A methionine at the start of a helix marks this site on the bacterial Clp protease adapter protein ClpS, with an aspartate beside it and a tyrosine-bearing loop just before it. The binder is an 83-residue helical minibinder. All structures here are computed, and the effect of each swap is inferred from a model's assessment of the interface rather than measured.

Target sequence: MSDRKLSTREDADVLLEEELKEPRRFRVLLHNDDYTSMDFVVAVLIDIFRKSREQAMSIMLSVHEKGIGVCGVYTAEVAETKVAMVHARARAEGFPLRCSMEEV

Starting binder: GGASERERRREELKRILGRAQAEAIGEDEEFRERVRELKRLLVALLREARRHPEPTERERELEERFMRVYREFMEELERRRRQ

In silico complex, binder last:
Amino acid sequence: MSDRKLSTREDADVLLEEELKEPRRFRVLLHNDDYTSMDFVVAVLIDIFRKSREQAMSIMLSVHEKGIGVCGVYTAEVAETKVAMVHARARAEGFPLRCSMEEV
Amino acid sequence: GGASERERRREELKRILGRAQAEAIGEDEEFRERVRELKRLLVALLREARRHPEPTERERELEERFMRVYREFMEELERRRRQ
């Protein structure tokens, strides 16, 4: 059964390639708006994205200066969860803060 | 001390910006643009303060400009609302 031997080697090569593939990564972004407070943005970055206070301050300033701030890079499922958490918290406090994700 | 007072002042400016943001809700674009100017000045001030452990002349000038823009914003807002 020569086909079985060749098929087995090709299957092993495919499995190796799948094992070497890196998961898709997404950066999570906060967007500037006219109404969300600076302190709220810092709190979100600390609580949801686990930033230090200094990191959170730097990202918050970037949101205001550049229109966006990068919160971190995550797998799709984690990024989606963090986006949802940001929106839920912002809306609970009456802020229009927008969070999004994009593939890196 | 002096470092605590500087930090308290920055916290006060953030509260003032928040108040201006709230007061601008429902107003025309002129008021919203003035709020954006306040935010730009405060962002510049916060970045200056992070860069320098001691107060600088630039930080002091940014605060003075912020307070001037805020006073003019509130005076104009009060004038329009009394009419």

Each mutant is made from, and compared with, the baseline: the best design so far.

## Mutant 1

Binder R50, in helix 2, forms a salt bridge with target E54 and touches M57. What does R50M do?

Prediction: The modelled interaction gets much stronger, and this becomes the baseline. M50 rests against target M57 and S58, while binder K39 loses a hydrogen bond to target H64. This patch probably suits a nonpolar side chain better than a charged one.

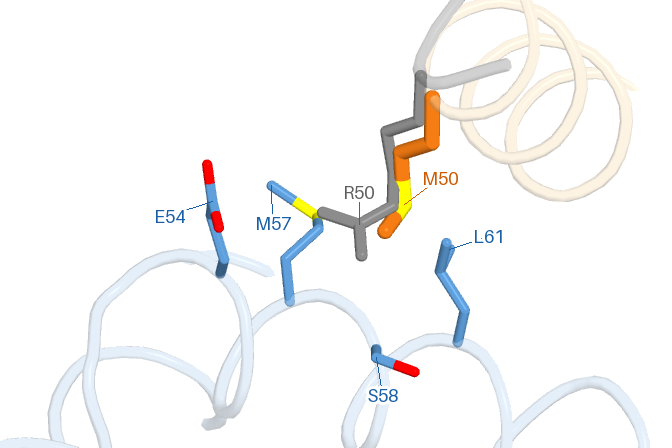
R50M near target E54, M57, S58 and L61, with the old side chain gray, the new one orange and target residues blue. Here and below, any dashes link polar atoms that lie close in one sampled model; the discussion ignores those that don't recur across predictions.

## Mutant 2

Binder V43, in helix 2, nestles against target L61, H64 and E65. How does V43L fare?

Prediction: A large loss, so valine stays. The binder cannot be placed reliably; leucine's extra carbon may crowd a snug fit.

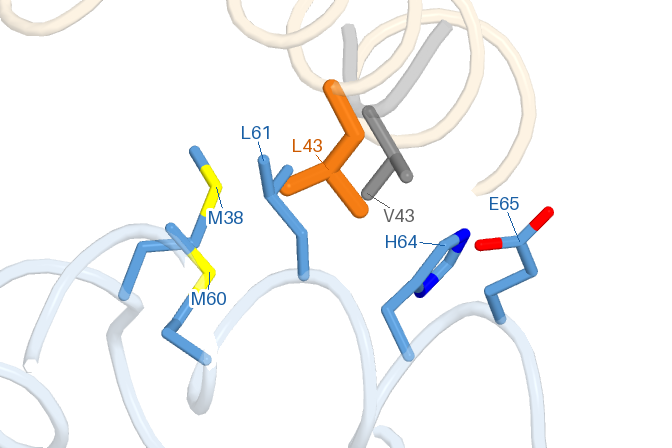
V43L near target M38, L61, H64 and E65.

## Mutant 3

Binder K39, in helix 2, touches target H64 and hydrogen-bonds to N32 and the D33 backbone. Binder M74, in helix 3, has no steady target contact. What follows from K39V with M74Q?

Prediction: The pair is advantageous, and both swaps join the baseline. V39 keeps only the H64 contact, and Q74 gains no steady partner. Avoiding a partly buried lysine charge may help, but neither swap is tested alone.

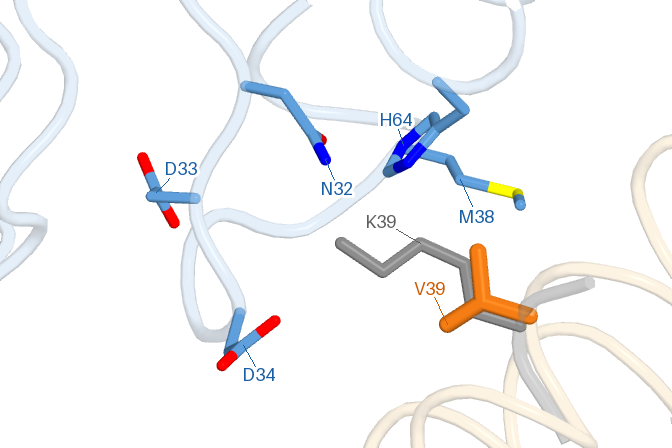
K39V near target N32, D33 and H64.

## Mutant 4

Binder Q21, in helix 1, hydrogen-bonds to the backbone of target D34. What happens with Q21Y?

Prediction: The modelled interaction gets much weaker, and Q21 stays. No dependable pose emerges. A bulky ring probably cannot reproduce glutamine's bond to the loop.

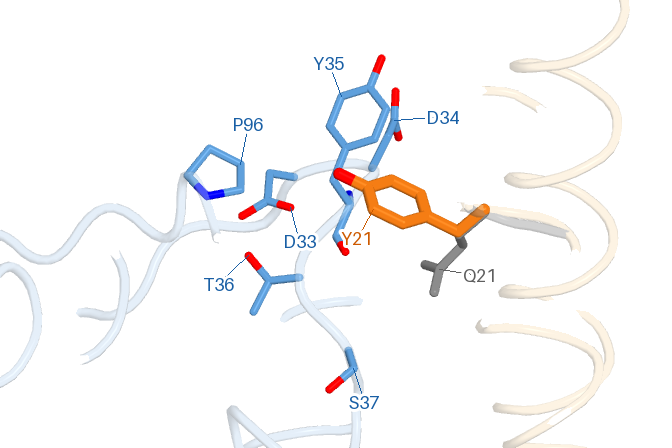
Q21Y, overlaid on the baseline pose, near target D34, Y35 and T36.

## Mutant 5

What if Q21T puts a small polar side chain in place of that link to target D34?

Prediction: The swap is very damaging and is dropped. The binder's placement is again uncertain; threonine can hydrogen-bond but may be too short to reach.

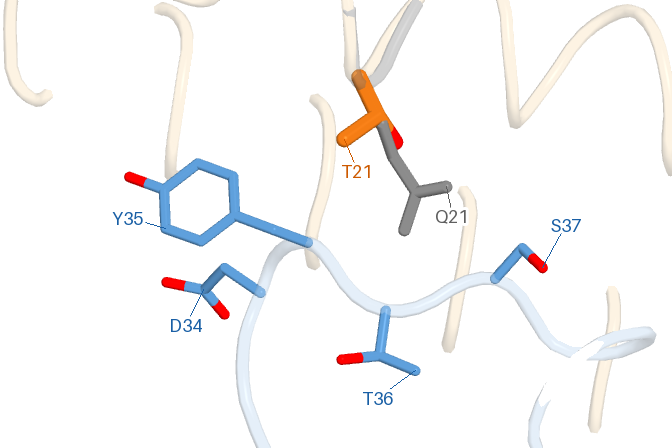
Q21T, overlaid on the baseline pose, near target D34, Y35, T36 and S37.

## Mutant 6

Binder loop residue I25 lies against target Y35. Binder R47, in helix 2, touches target L61, forms a salt bridge with E65 and hydrogen-bonds to S58 and S62. What do I25T and R47H do together?

Prediction: A loss, and neither is kept. T25 only grazes Y35. H47 touches L61 and hydrogen-bonds to E65, but the salt bridge and serine bonds go, as does binder M50's contact with target M57. Either shortened side chain could be responsible.

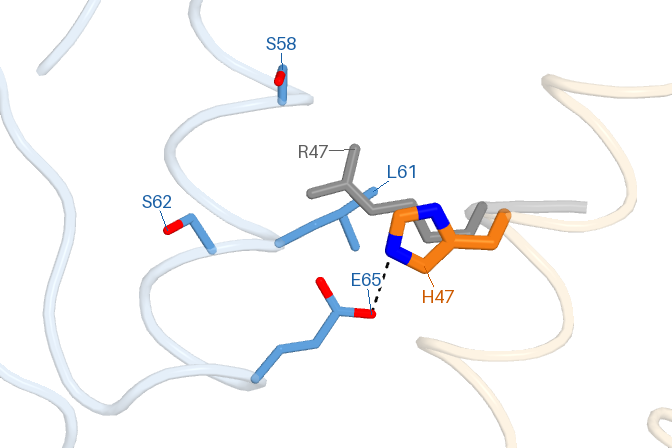
R47H near target S58, L61, S62 and E65.

## Mutant 7

Binder M50 touches target M57 in the current baseline. How does M50L compare?

Prediction: It is tolerated, with no clear gain, so M50 stays. L50 touches target S58 instead, while binder Q21 and I25 lose their contacts with the target loop. Either nonpolar residue seems to serve; the contacts do not explain why those losses cost so little.

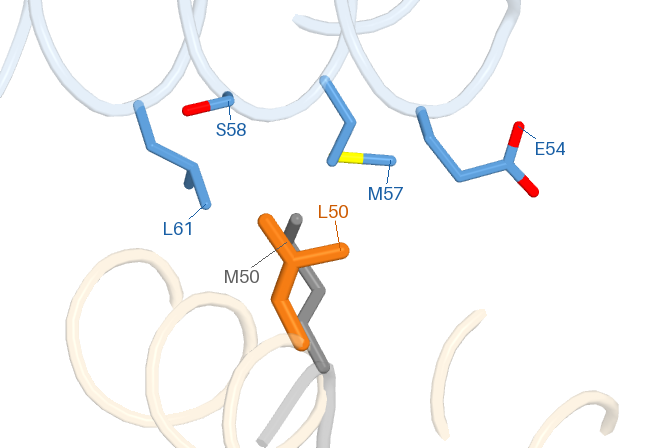
M50L near target E54, M57, S58 and L61.

## Mutant 8

Binder K14, in helix 1, forms a salt bridge with target D39. What comes of K14M?

Prediction: The modelled interaction gets stronger, giving a new baseline. M14 lies against target M38, D39 and M57. Binder E11 trades its closeness to the like-charged D39 for a salt bridge with target R53, though binder M50 leaves M57. Wider nonpolar contact and better charge pairing probably outweigh the lost lysine bridge.

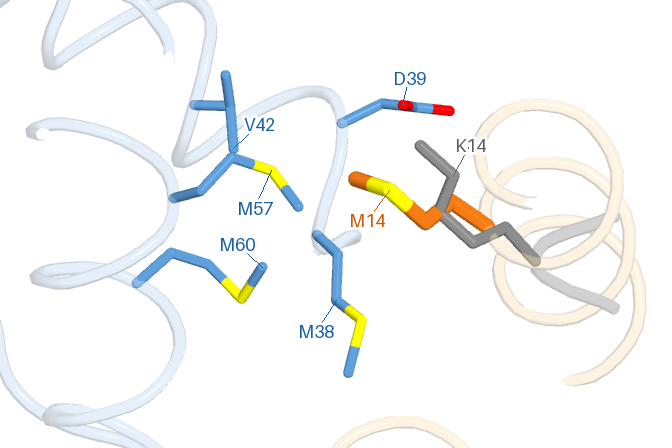
K14M near target M38, D39 and M57.

## Mutant 9

Binder V43 still meets target L61, H64 and E65. What is the effect of V43E?

Prediction: A large loss, leaving the baseline unchanged. There is no trustworthy pose to read, but glutamate is longer than valine and may also be repelled by E65.

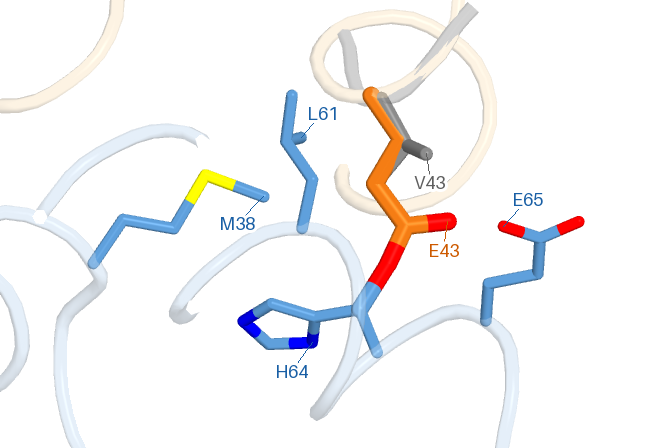
V43E near target M38, L61, H64 and E65.

## Mutant 10

What if Q21E, at the bond to target D34, is combined with V43L, beside target L61, H64 and E65?

Prediction: The pair is very damaging and is discarded. The binder has no reliable placement. V43L alone could account for this, so the effect of Q21E is unknown, although charged glutamate lacks glutamine's hydrogen-bond donor.

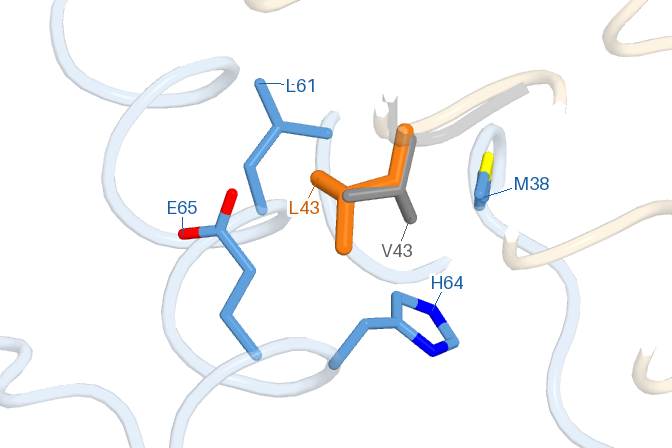
V43L, overlaid on the baseline pose, near target M38, L61, H64 and E65.

## Mutant 11

Binder M14 spans target M38, D39 and M57. How does the aromatic swap M14Y fare?

Prediction: The modelled interaction gets weaker, so M14 remains. Y14 keeps M38 and D39 but misses M57. Binder Q21 gains contact with target Y35, and binder R47 loses its packing against target E65. A rigid ring probably follows this surface less well than flexible methionine.

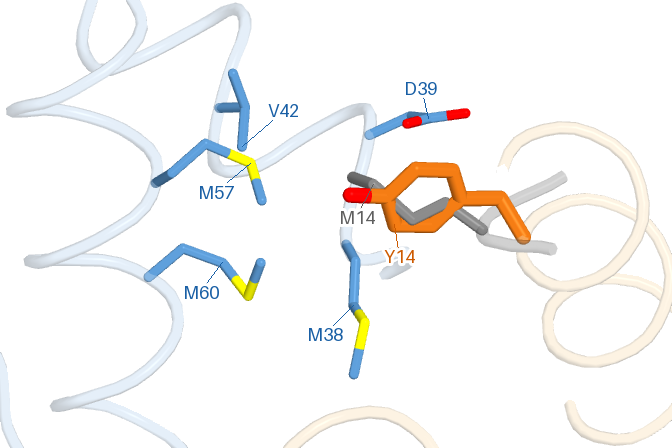
M14Y near target M38, D39 and M57.

## Mutant 12

With M14 in the binder, what does V43L alone do at the contact with target L61, H64 and E65?

Prediction: Once more a large loss, and valine is retained. This time a pose is available: L43 touches target M38, L61 and H64 but not E65, and binder Q21 loses its bond to target D34. The extra bulk may push the binder out of position.

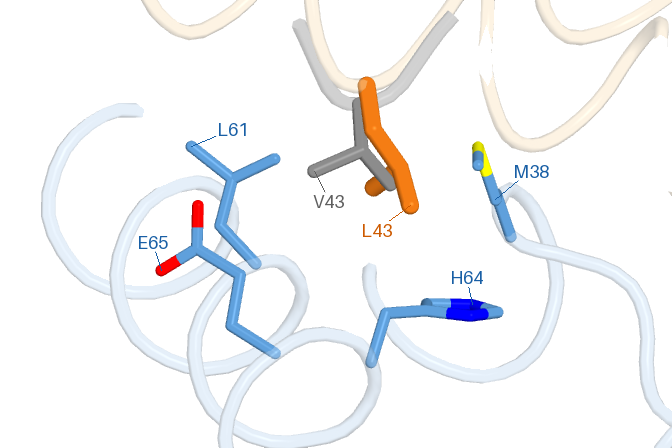
V43L near target M38, L61, H64 and E65.

## Mutant 13

Binder R36, in helix 2, leans on target D34 and forms a salt bridge with it. What about R36P?

Prediction: The modelled interaction is about unchanged, and the baseline stands. P36 still touches D34. Binder Q21 and R32 replace I25 against target Y35, binder M50 regains target M57, and binder R47 packs less against target E65. The salt bridge seems dispensable, or these shifts offset its loss.

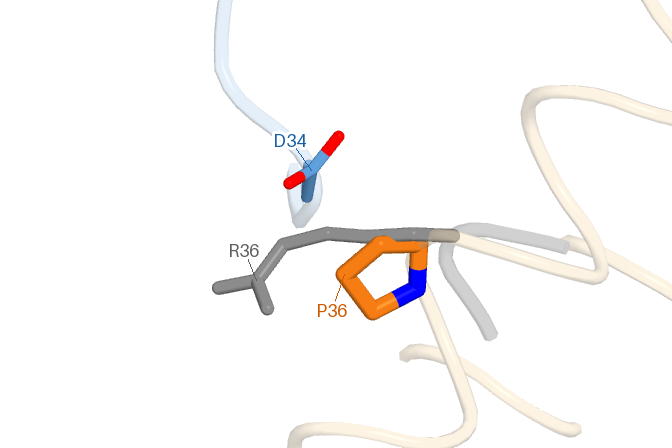
R36P near target D34.

## Mutant 14

Binder E11, in helix 1, pairs with target R53. What does the shorter acid of E11D do?

Prediction: The swap is tolerated but not adopted. D11 keeps the salt bridge, while binder I25 slips off target Y35. Either acid appears long enough.

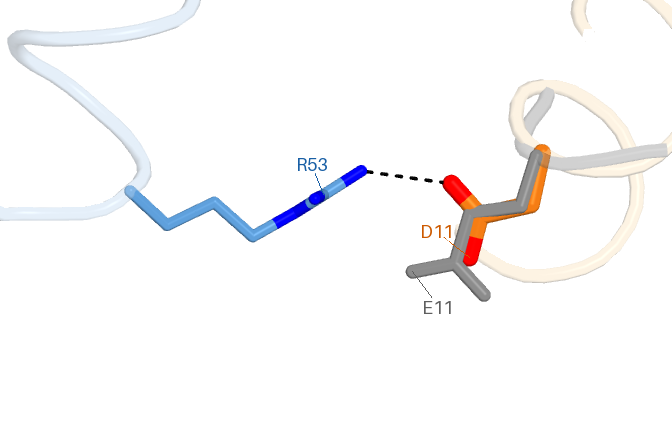
E11D near target R53.

## Mutant 15

Binder E7, in helix 1, only brushes target R53, while binder Q21 bonds to target D34. What follows from E7Q with Q21M?

Prediction: The modelled interaction gets much weaker, and both swaps are dropped. Q7 has no steady contact, M21 only skims target M85 and A88, and binder I25 leaves target Y35, suggesting a displaced binder. Losing glutamine's bond is the likelier cause, though the swaps are not separated.

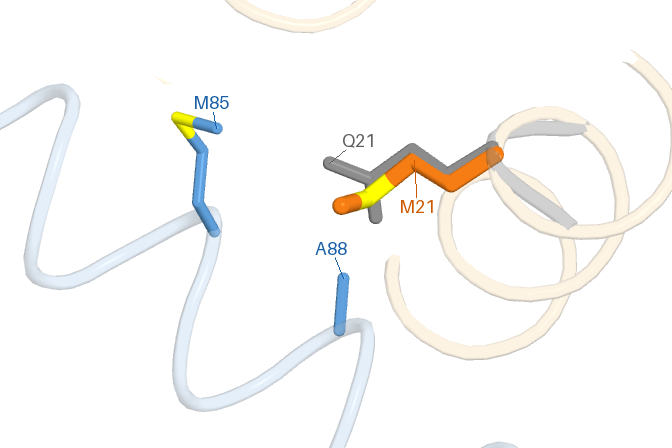
Q21M near target M85 and A88, with the old binder overlaid on the new pose.

## Mutant 16

Binder R15, in helix 1, makes glancing contact with target D39. What does R15Y change?

Prediction: Neither a clear gain nor a loss, so R15 stays. Y15 also hardly reaches D39, and binder R32 picks up target Y35. The position is probably too peripheral to matter much.

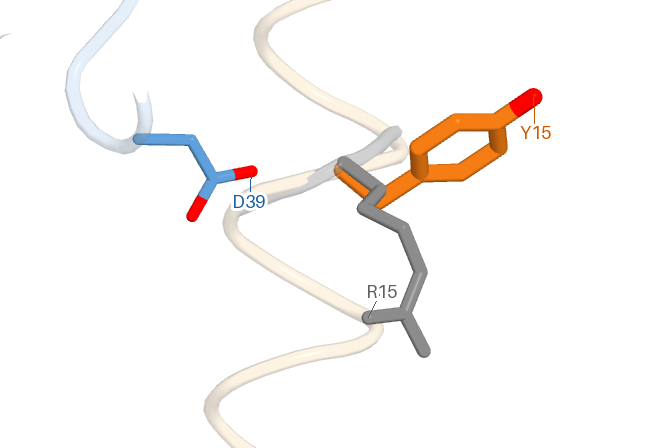
R15Y near target D39.

## What does ClpS want from a binder?

The best design is mutant 8, carrying K14M, K39V, R50M and M74Q. Its interface is confidently modelled, and its predicted interaction is much stronger than the starting binder's.

Final binder: GGASERERRREELMRILGRAQAEAIGEDEEFRERVRELVRLLVALLREAMRHPEPTERERELEERFMRVYREFQEELERRRRQ

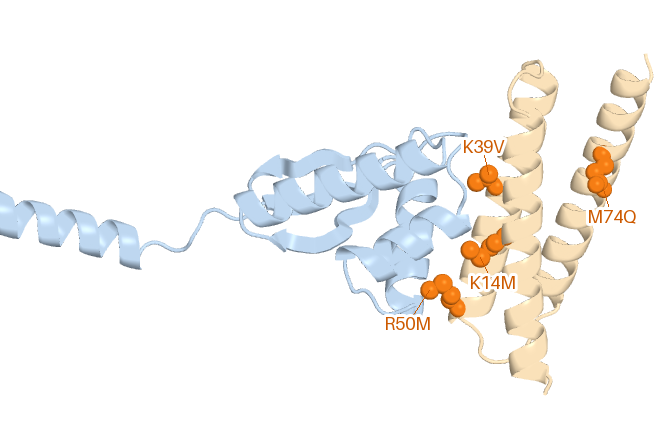
The final complex, with the target pale blue, the binder pale orange and side chains that differ from the start as orange spheres.

The predictions favor a nonpolar binder face over target M38, M57, S58 and L61: flexible methionine rather than tyrosine or lysine at 14, and methionine or leucine rather than arginine at 50. Binder L17, L42 and L46 complete this face but are untested. Binder V39 sits against target H64, though its gain is seen only alongside M74Q.

Two binder positions look especially strict. Position 43 favors compact valine, with leucine and glutamate to be avoided. Position 21 favors glutamine, which reaches the target D34 backbone; every mutant replacing it shows a large predicted loss.

Around the edge, the predictions support an acid at 11 facing target R53, and keeping I25 by target Y35 and R47 by target E65 rather than shortening both. Binder positions 15 and 36 tolerate the swaps tried. A salt bridge alone is no reason to keep a residue: at 14 and 50, trading one for nonpolar contact brings a predicted gain.